# Minibinder variants against a Roizmanbacteria VanZ-like protein

The target was a VanZ-like domain-containing protein from Candidatus Roizmanbacteria.

Target sequence: MRKIMQIVYYWFPPLMWMGIIYFMSSQKSVSVTSDPVAEFVTFKTLHMIEYAFLFFLFYRAFHSLKNMQEYFFALYSFAIAISYSVTDELHQLLIPTRQGRIRDILFDMGGILIMYGIIRKVRLLRKLL

Starting binder: EKEEPNKILKIVAKILKALFKVQKKVSNRKQPGDKETDEDVELLEKLVAIAFRIMRKDAEEEE

All structures were predicted, and every effect came from comparing modelled interfaces rather than from measurement.

## Asp58→Asn, Glu62→Asp

When these edits entered the starting binder's second helix, predicted binding improved, and the variant became the current lead. Asn58 kept the hydrogen bond to target Tyr116 but gave up a salt bridge with target Arg120. The shorter Asp62 still paired with that arginine and stopped packing against the like-charged target Glu70, perhaps easing repulsion.

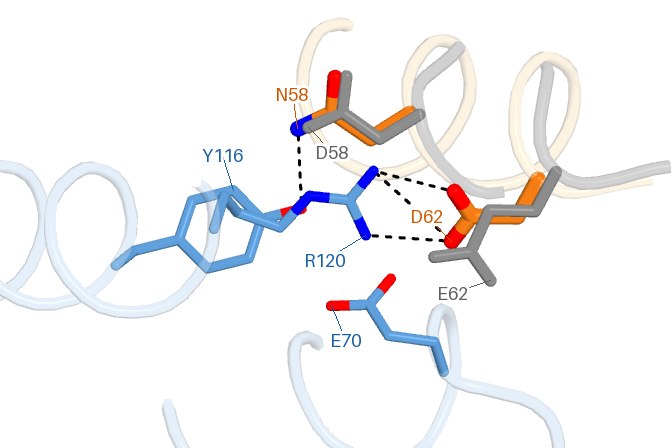
Binder edits Asp58→Asn and Glu62→Asp beside target Glu70, Tyr116 and Arg120, with old side chains gray, new ones orange and target residues blue. Throughout, dashed lines are the polar contacts of just the one model drawn; some don't hold up in repeat predictions, and the text doesn't count them.

## Leu19→Glu, Glu39→Arg

Predicted affinity appeared higher than that of the current lead, and both edits were kept. In the first helix, Leu19 had rested against target Ser83 and Val86; Glu19 hydrogen-bonded to the serine, plausibly a better match for its hydroxyl. Position 39 made no steady contact with either side chain.

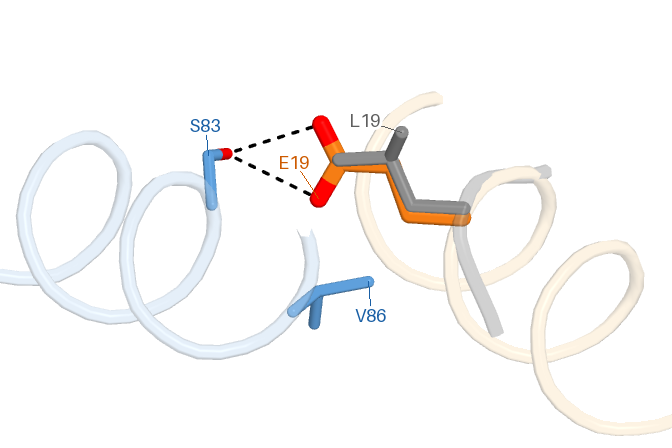
Leu19→Glu beside target Ser83 and Val86.

## Ile8→Ala, Thr37→Ile

This variant showed greatly reduced predicted binding and was dropped. Ile8 had packed against target Phe72 and Tyr76, while Thr37 had only grazed target Ile102. The variant could not be docked with confidence, so contacts could not explain the decline.

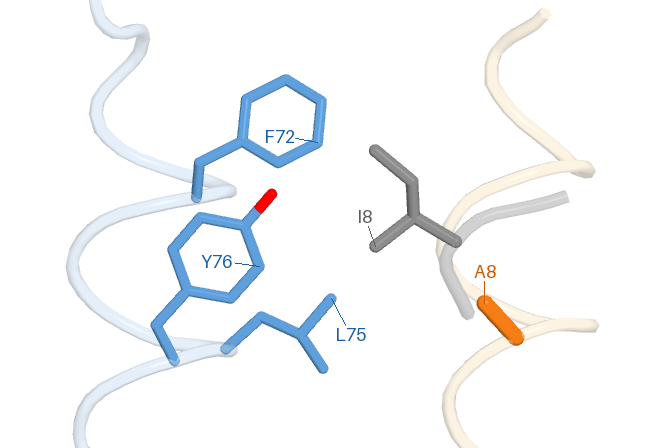
Ile8→Ala, overlaid on the earlier design's pose, with target Phe72, Leu75 and Tyr76.

## Gln23→Leu, Thr37→Ile, Phe52→Leu, Leu47→Phe

Benchmarked against the current lead, this variant ranked higher for predicted binding and replaced it. Leu23 put a nonpolar side chain against target Leu90 and Ile102, and Ile37 now packed on Ile102 too. Phe47 reached target Leu106 as well as Met109, while Leu52 kept target Phe78 but lost Leu75. Better hydrophobic matching probably helped, although no edit was isolated.

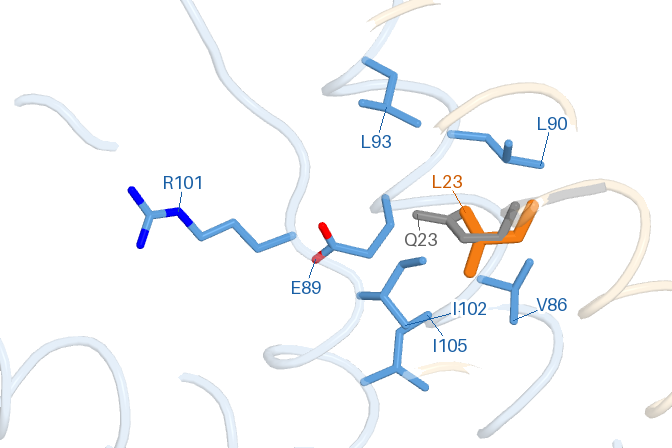
Gln23→Leu among target residues including Leu90, Ile102 and Ile105.

## Glu1→Gln, Leu16→Tyr, Glu19→Thr, Lys30→Trp

Swapping in these edits left a much weaker predicted binder, which was discarded. Tyr16 took over hydrogen bonding to target Ser83 but lost Phe78, and Thr19 touched target Val86 instead of Ser83. Binder Phe20 lost target Ile82 and Val86, suggesting disturbed packing along the first helix. Trp30 left target Leu93, and position 1 remained out of contact.

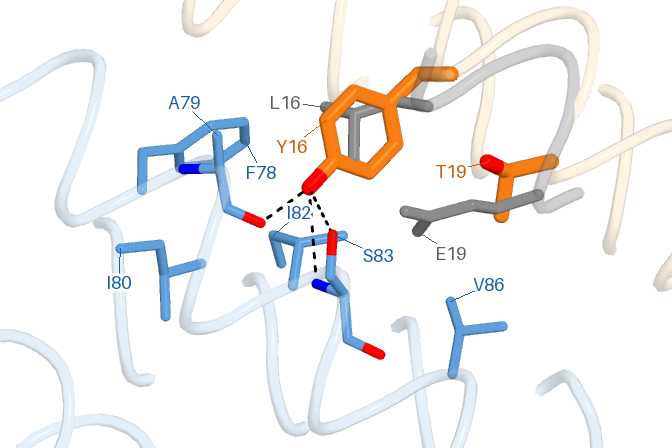
Leu16→Tyr and Glu19→Thr near target Phe78, Ile82, Ser83 and Val86.

## Gln31→Arg, Leu52→Phe

With these edits introduced, predicted binding held steady, and the current lead stayed. Arg31, in the loop between the helices, gained a hydrogen bond to the target Gly100 backbone but approached the like-charged Arg101. Phe52 recovered target Leu75 without evident benefit.

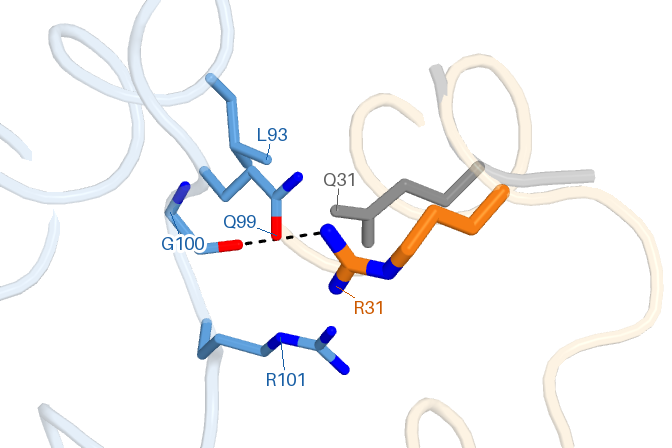
Gln31→Arg near target Gly100 and Arg101.

## Pro5→Leu, Leu16→Thr, Asp40→Glu, Asp62→Glu

Modelled affinity seemed about the same as the current lead's, so none of these edits was kept. Glu40 formed a salt bridge with target Arg103, Glu62 paired with target Lys127 as well as Arg120, and Leu5 packed on target Tyr71. Thr16 lost target Phe78 and only brushed Ile82, which may have offset those gains.

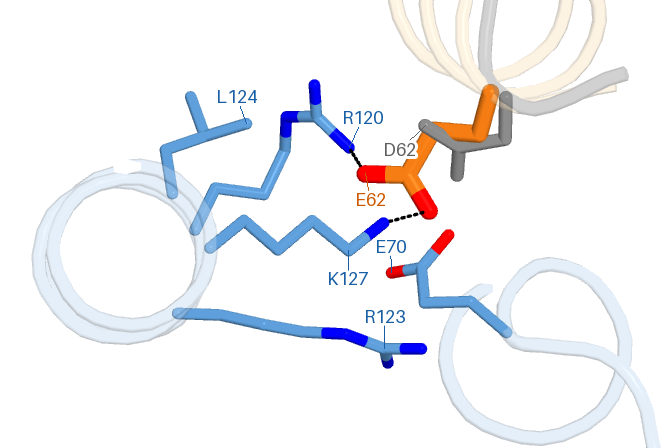
Asp62→Glu near target Glu70, Arg120 and Lys127.

## Pro5→Phe, Ile8→Ala, Ile54→Leu, Asn58→Asp

This variant showed essentially unchanged predicted binding and was not adopted. Phe5 covered target Tyr71, Phe72 and Leu75, while Ala8 made only glancing contacts there. Leu54 packed on target Tyr116, and Asp58 restored the salt bridge with target Arg120, for no net gain.

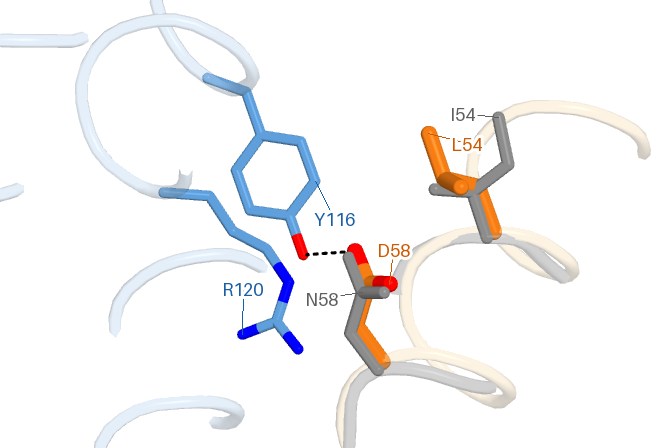
Asn58→Asp and Ile54→Leu beside target Tyr116 and Arg120.

## Glu1→Ser, Lys21→Asp, Gln31→Asp, Arg56→Val

Against the current lead, this variant ranked about equally for predicted binding and was set aside. Binder positions 1, 21 and 31 made little or no contact, probably explaining their tolerance. Val56 traded the arginine's packing on target Tyr71 for Leu75.

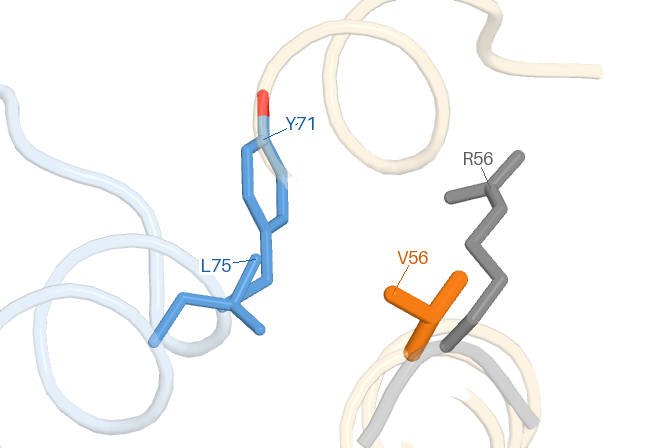
Arg56→Val beside target Tyr71 and Leu75.

## Ile8→Ala, Asn58→Asp

Making these two edits left an equally good predicted binder, and the current lead stood. Ala8 still reached target Phe72. Asp58 again added the salt bridge with target Arg120 while keeping the Tyr116 hydrogen bond, suggesting that charge at this position mattered little.

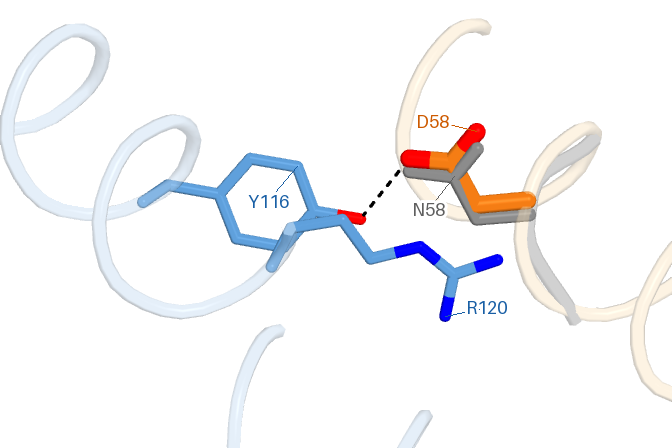
Asn58→Asp beside target Tyr116 and Arg120.

## Leu16→His, Leu23→Phe, Leu44→Phe, Ala59→Lys

When these edits were introduced, predicted binding declined sharply, and they were rejected. Phe23 and Phe44 touched more of the target than the leucines had, and Lys59 kept target Tyr71. However, His16 lost target Phe78, binder Glu19 lost its bond to target Ser83, and binder Ile8 and Val12 lost their contacts. The added bulk may have unseated the first helix.

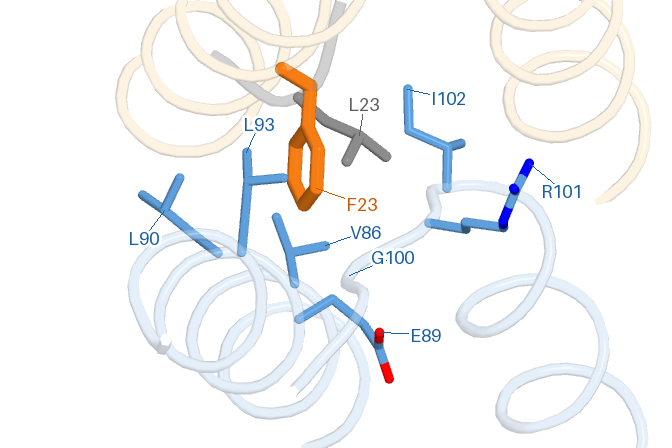
Leu23→Phe, with the old binder overlaid on the new pose, among target residues including Leu90, Leu93 and Ile102.

## Ile8→Ala, Gln31→Asp

Predicted affinity appeared to match that of the current lead, which was retained. Ala8 again packed on target Phe72, and Asp31 gave up only faint loop contacts. With Ala8 tolerated and Ile37 already adopted, the earlier failure of that pair remained unexplained.

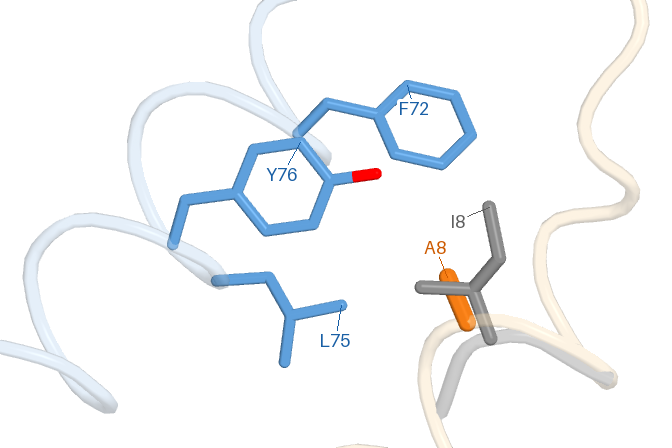
Ile8→Ala near target Phe72, Leu75 and Tyr76.

## Leu16→Val, Glu19→Pro, Leu23→Trp, Ala51→Tyr

This variant showed far weaker predicted binding and was abandoned. The pose shifted: Val16, Pro19 and Trp23 slid along the target helix to Val86, Leu90 and Leu93/Leu94, respectively, and the Ser83 bond disappeared. Proline may have distorted the binder's first helix, while Tyr51, wedged against target Phe78, Leu113 and Tyr116, may have crowded a site that had held alanine.

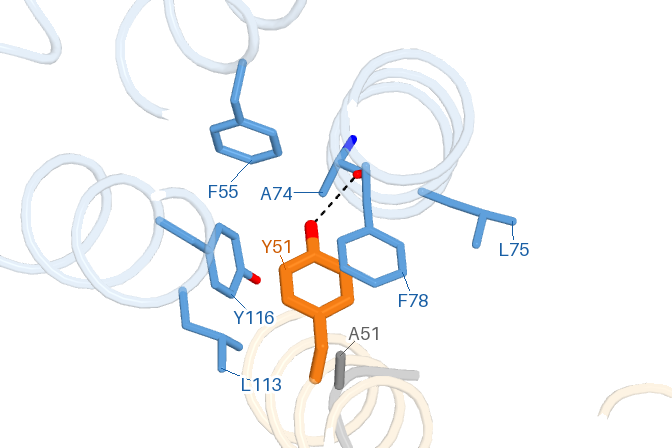
Ala51→Tyr among target residues including Phe78, Leu113 and Tyr116.

## Phe47→Met, Met55→Phe

Compared with the current lead, this variant ranked about level for predicted binding and was not kept. Met47 preserved packing on target Leu106 and Met109. Phe55 retained the methionine's contacts with target Tyr71, Ala74, Phe78 and Tyr116, and added Leu75. Both second-helix sites apparently accepted either large hydrophobic residue.

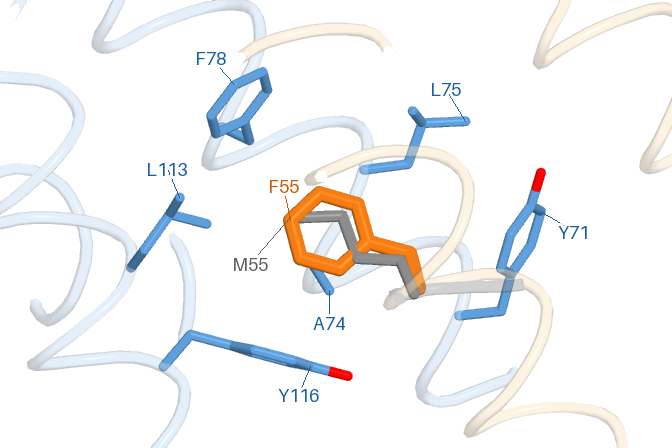
Met55→Phe among target residues including Tyr71, Leu75, Phe78 and Tyr116.

## Glu19→Val, Leu23→Lys

Swapping in this pair gave a far poorer predicted binder, which was dropped. Val19 could not hydrogen-bond to target Ser83, and Lys23 left target Leu90 and Ile102 for Leu93 and the Gly100 backbone. The pose shifted and binder residues 8, 12 and 16 lost contacts, suggesting that one or both replaced residues had helped position the helix.

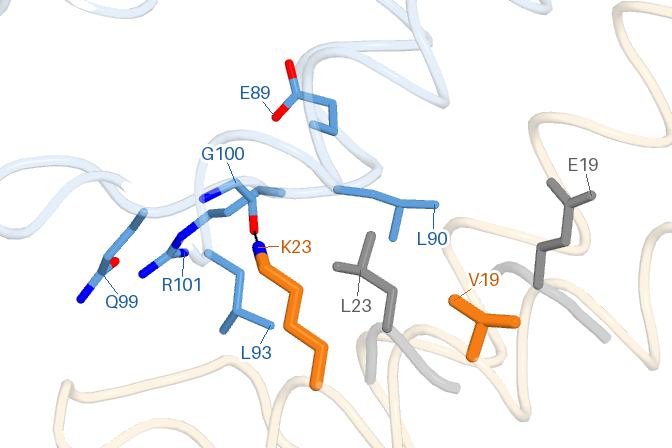
Leu23→Lys and Glu19→Val, with the old binder overlaid on the new pose, near target Leu90, Leu93 and Gly100.

## Ile37→Trp, Leu52→Asp

With these edits in place, predicted binding fell steeply, and the current lead remained. Trp37 kept target Ile102 and added Arg101. Asp52 hydrogen-bonded to target Tyr71 but left Phe78, and neighbouring binder Ala51 lost target Leu113. A charge on this hydrophobic face was a plausible cause, though the tryptophan could have contributed.

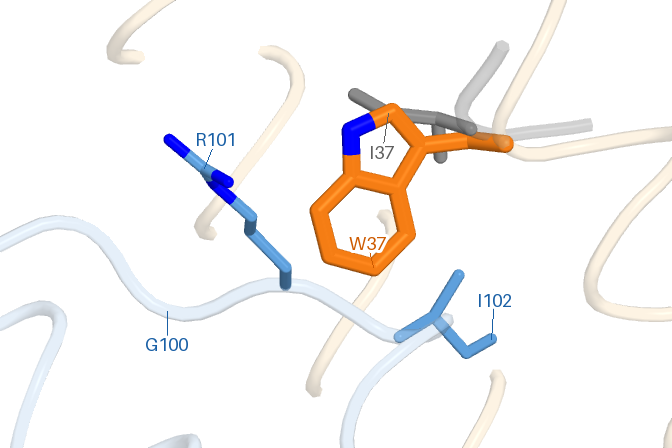
Ile37→Trp beside target Gly100, Arg101 and Ile102.

## Ile8→Ala, Leu44→Ser, Val48→Ala, Ala49→Gln

Modelled affinity appeared higher than the current lead's, and all four edits were carried forward. Ser44 kept target Leu106 but released Ile102 and Ile105, while Ala48 kept target Met109 but released Phe78. Binder Phe20 newly reached target Ile105, perhaps using the freed space, and binder Asp62 no longer lay close to target Glu70. Ala8 still met target Phe72, and Gln49 made no steady contact.

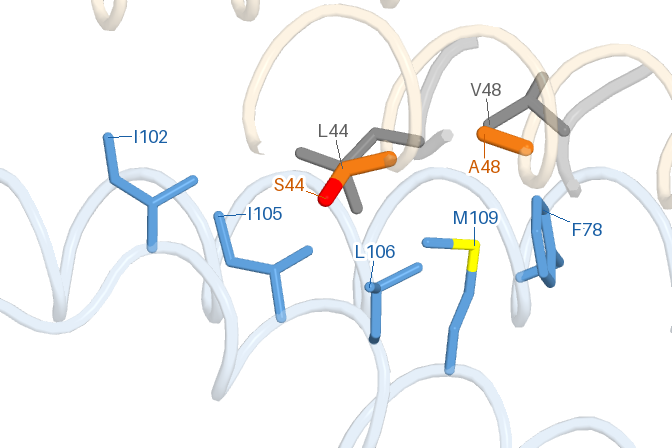
Leu44→Ser and Val48→Ala near target Phe78, Ile102, Ile105, Leu106 and Met109.

## Glu4→Asp, Glu19→Arg, Ala48→Ile, Asp62→Tyr

This variant showed much poorer predicted binding and was rejected. It docked differently, with Arg19 leaving target Ser83 for a salt bridge with Asp88, and Ile48 moving from target Met109 to Val86. Tyr62 lost the aspartate's salt bridges with target Arg120 and Arg123, and Asp4 made no steady contact. Losing polar anchors on both helices may have allowed the rearrangement.

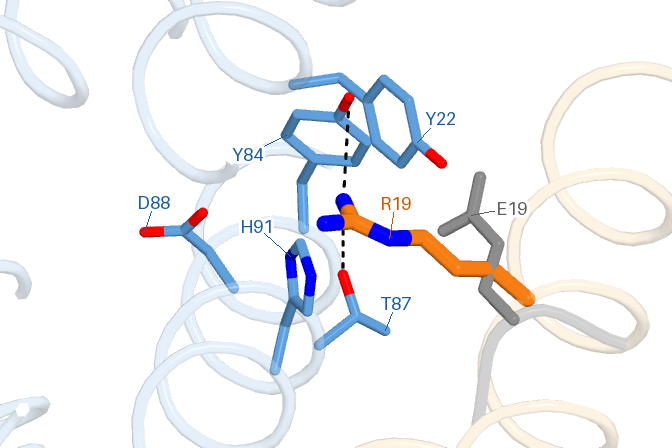
Glu19→Arg, with the old binder overlaid on the new pose, near target Tyr22, Tyr84, Thr87 and Asp88.

## Overall best design

The best design was the lead obtained with Ile8→Ala, Leu44→Ser, Val48→Ala and Ala49→Gln. Its predicted binding was far better than the starting binder's, and its interface was modelled with confidence.

Final binder: EKEEPNKALKIVAKILKAEFKVLKKVSNRKQPGDKEIDRDVELSEKFAQIALRIMRKNAEEDE

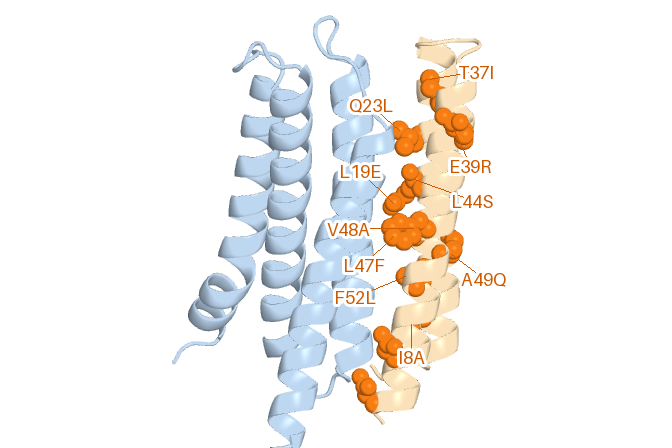
The final complex, with the target pale blue, the binder pale orange and side chains that differ from the start as orange spheres.

## What the predictions favored

The predictions favored two helices covering a largely hydrophobic target surface. On the binder's first helix, Val12, Leu16, Phe20 and Leu23 covered the stretch from target Leu75 to Leu90, and Ile37 joined Leu23 on target Ile102. On the second, methionine or phenylalanine suited positions 47 and 55, and leucine or phenylalanine suited 52, beside target Phe78. The best design had small residues at 44, 48 and 51.

The favored polar contacts were Glu19 with target Ser83, Asn or Asp58 with target Tyr116, and acidic residues at 40 and 62 with target Arg103 and Arg120, respectively. Binder positions 1, 21 and 31 tolerated change.

Every variant that replaced Glu19 or Leu23 fared much worse in the predictions, as did those carrying Tyr or His16, Tyr51 or Asp52. These edits always came with others, so individual blame remained uncertain. Overall, the predictions argued against added bulk or charge in the hydrophobic center, and against gaining contacts at the expense of the first helix's position.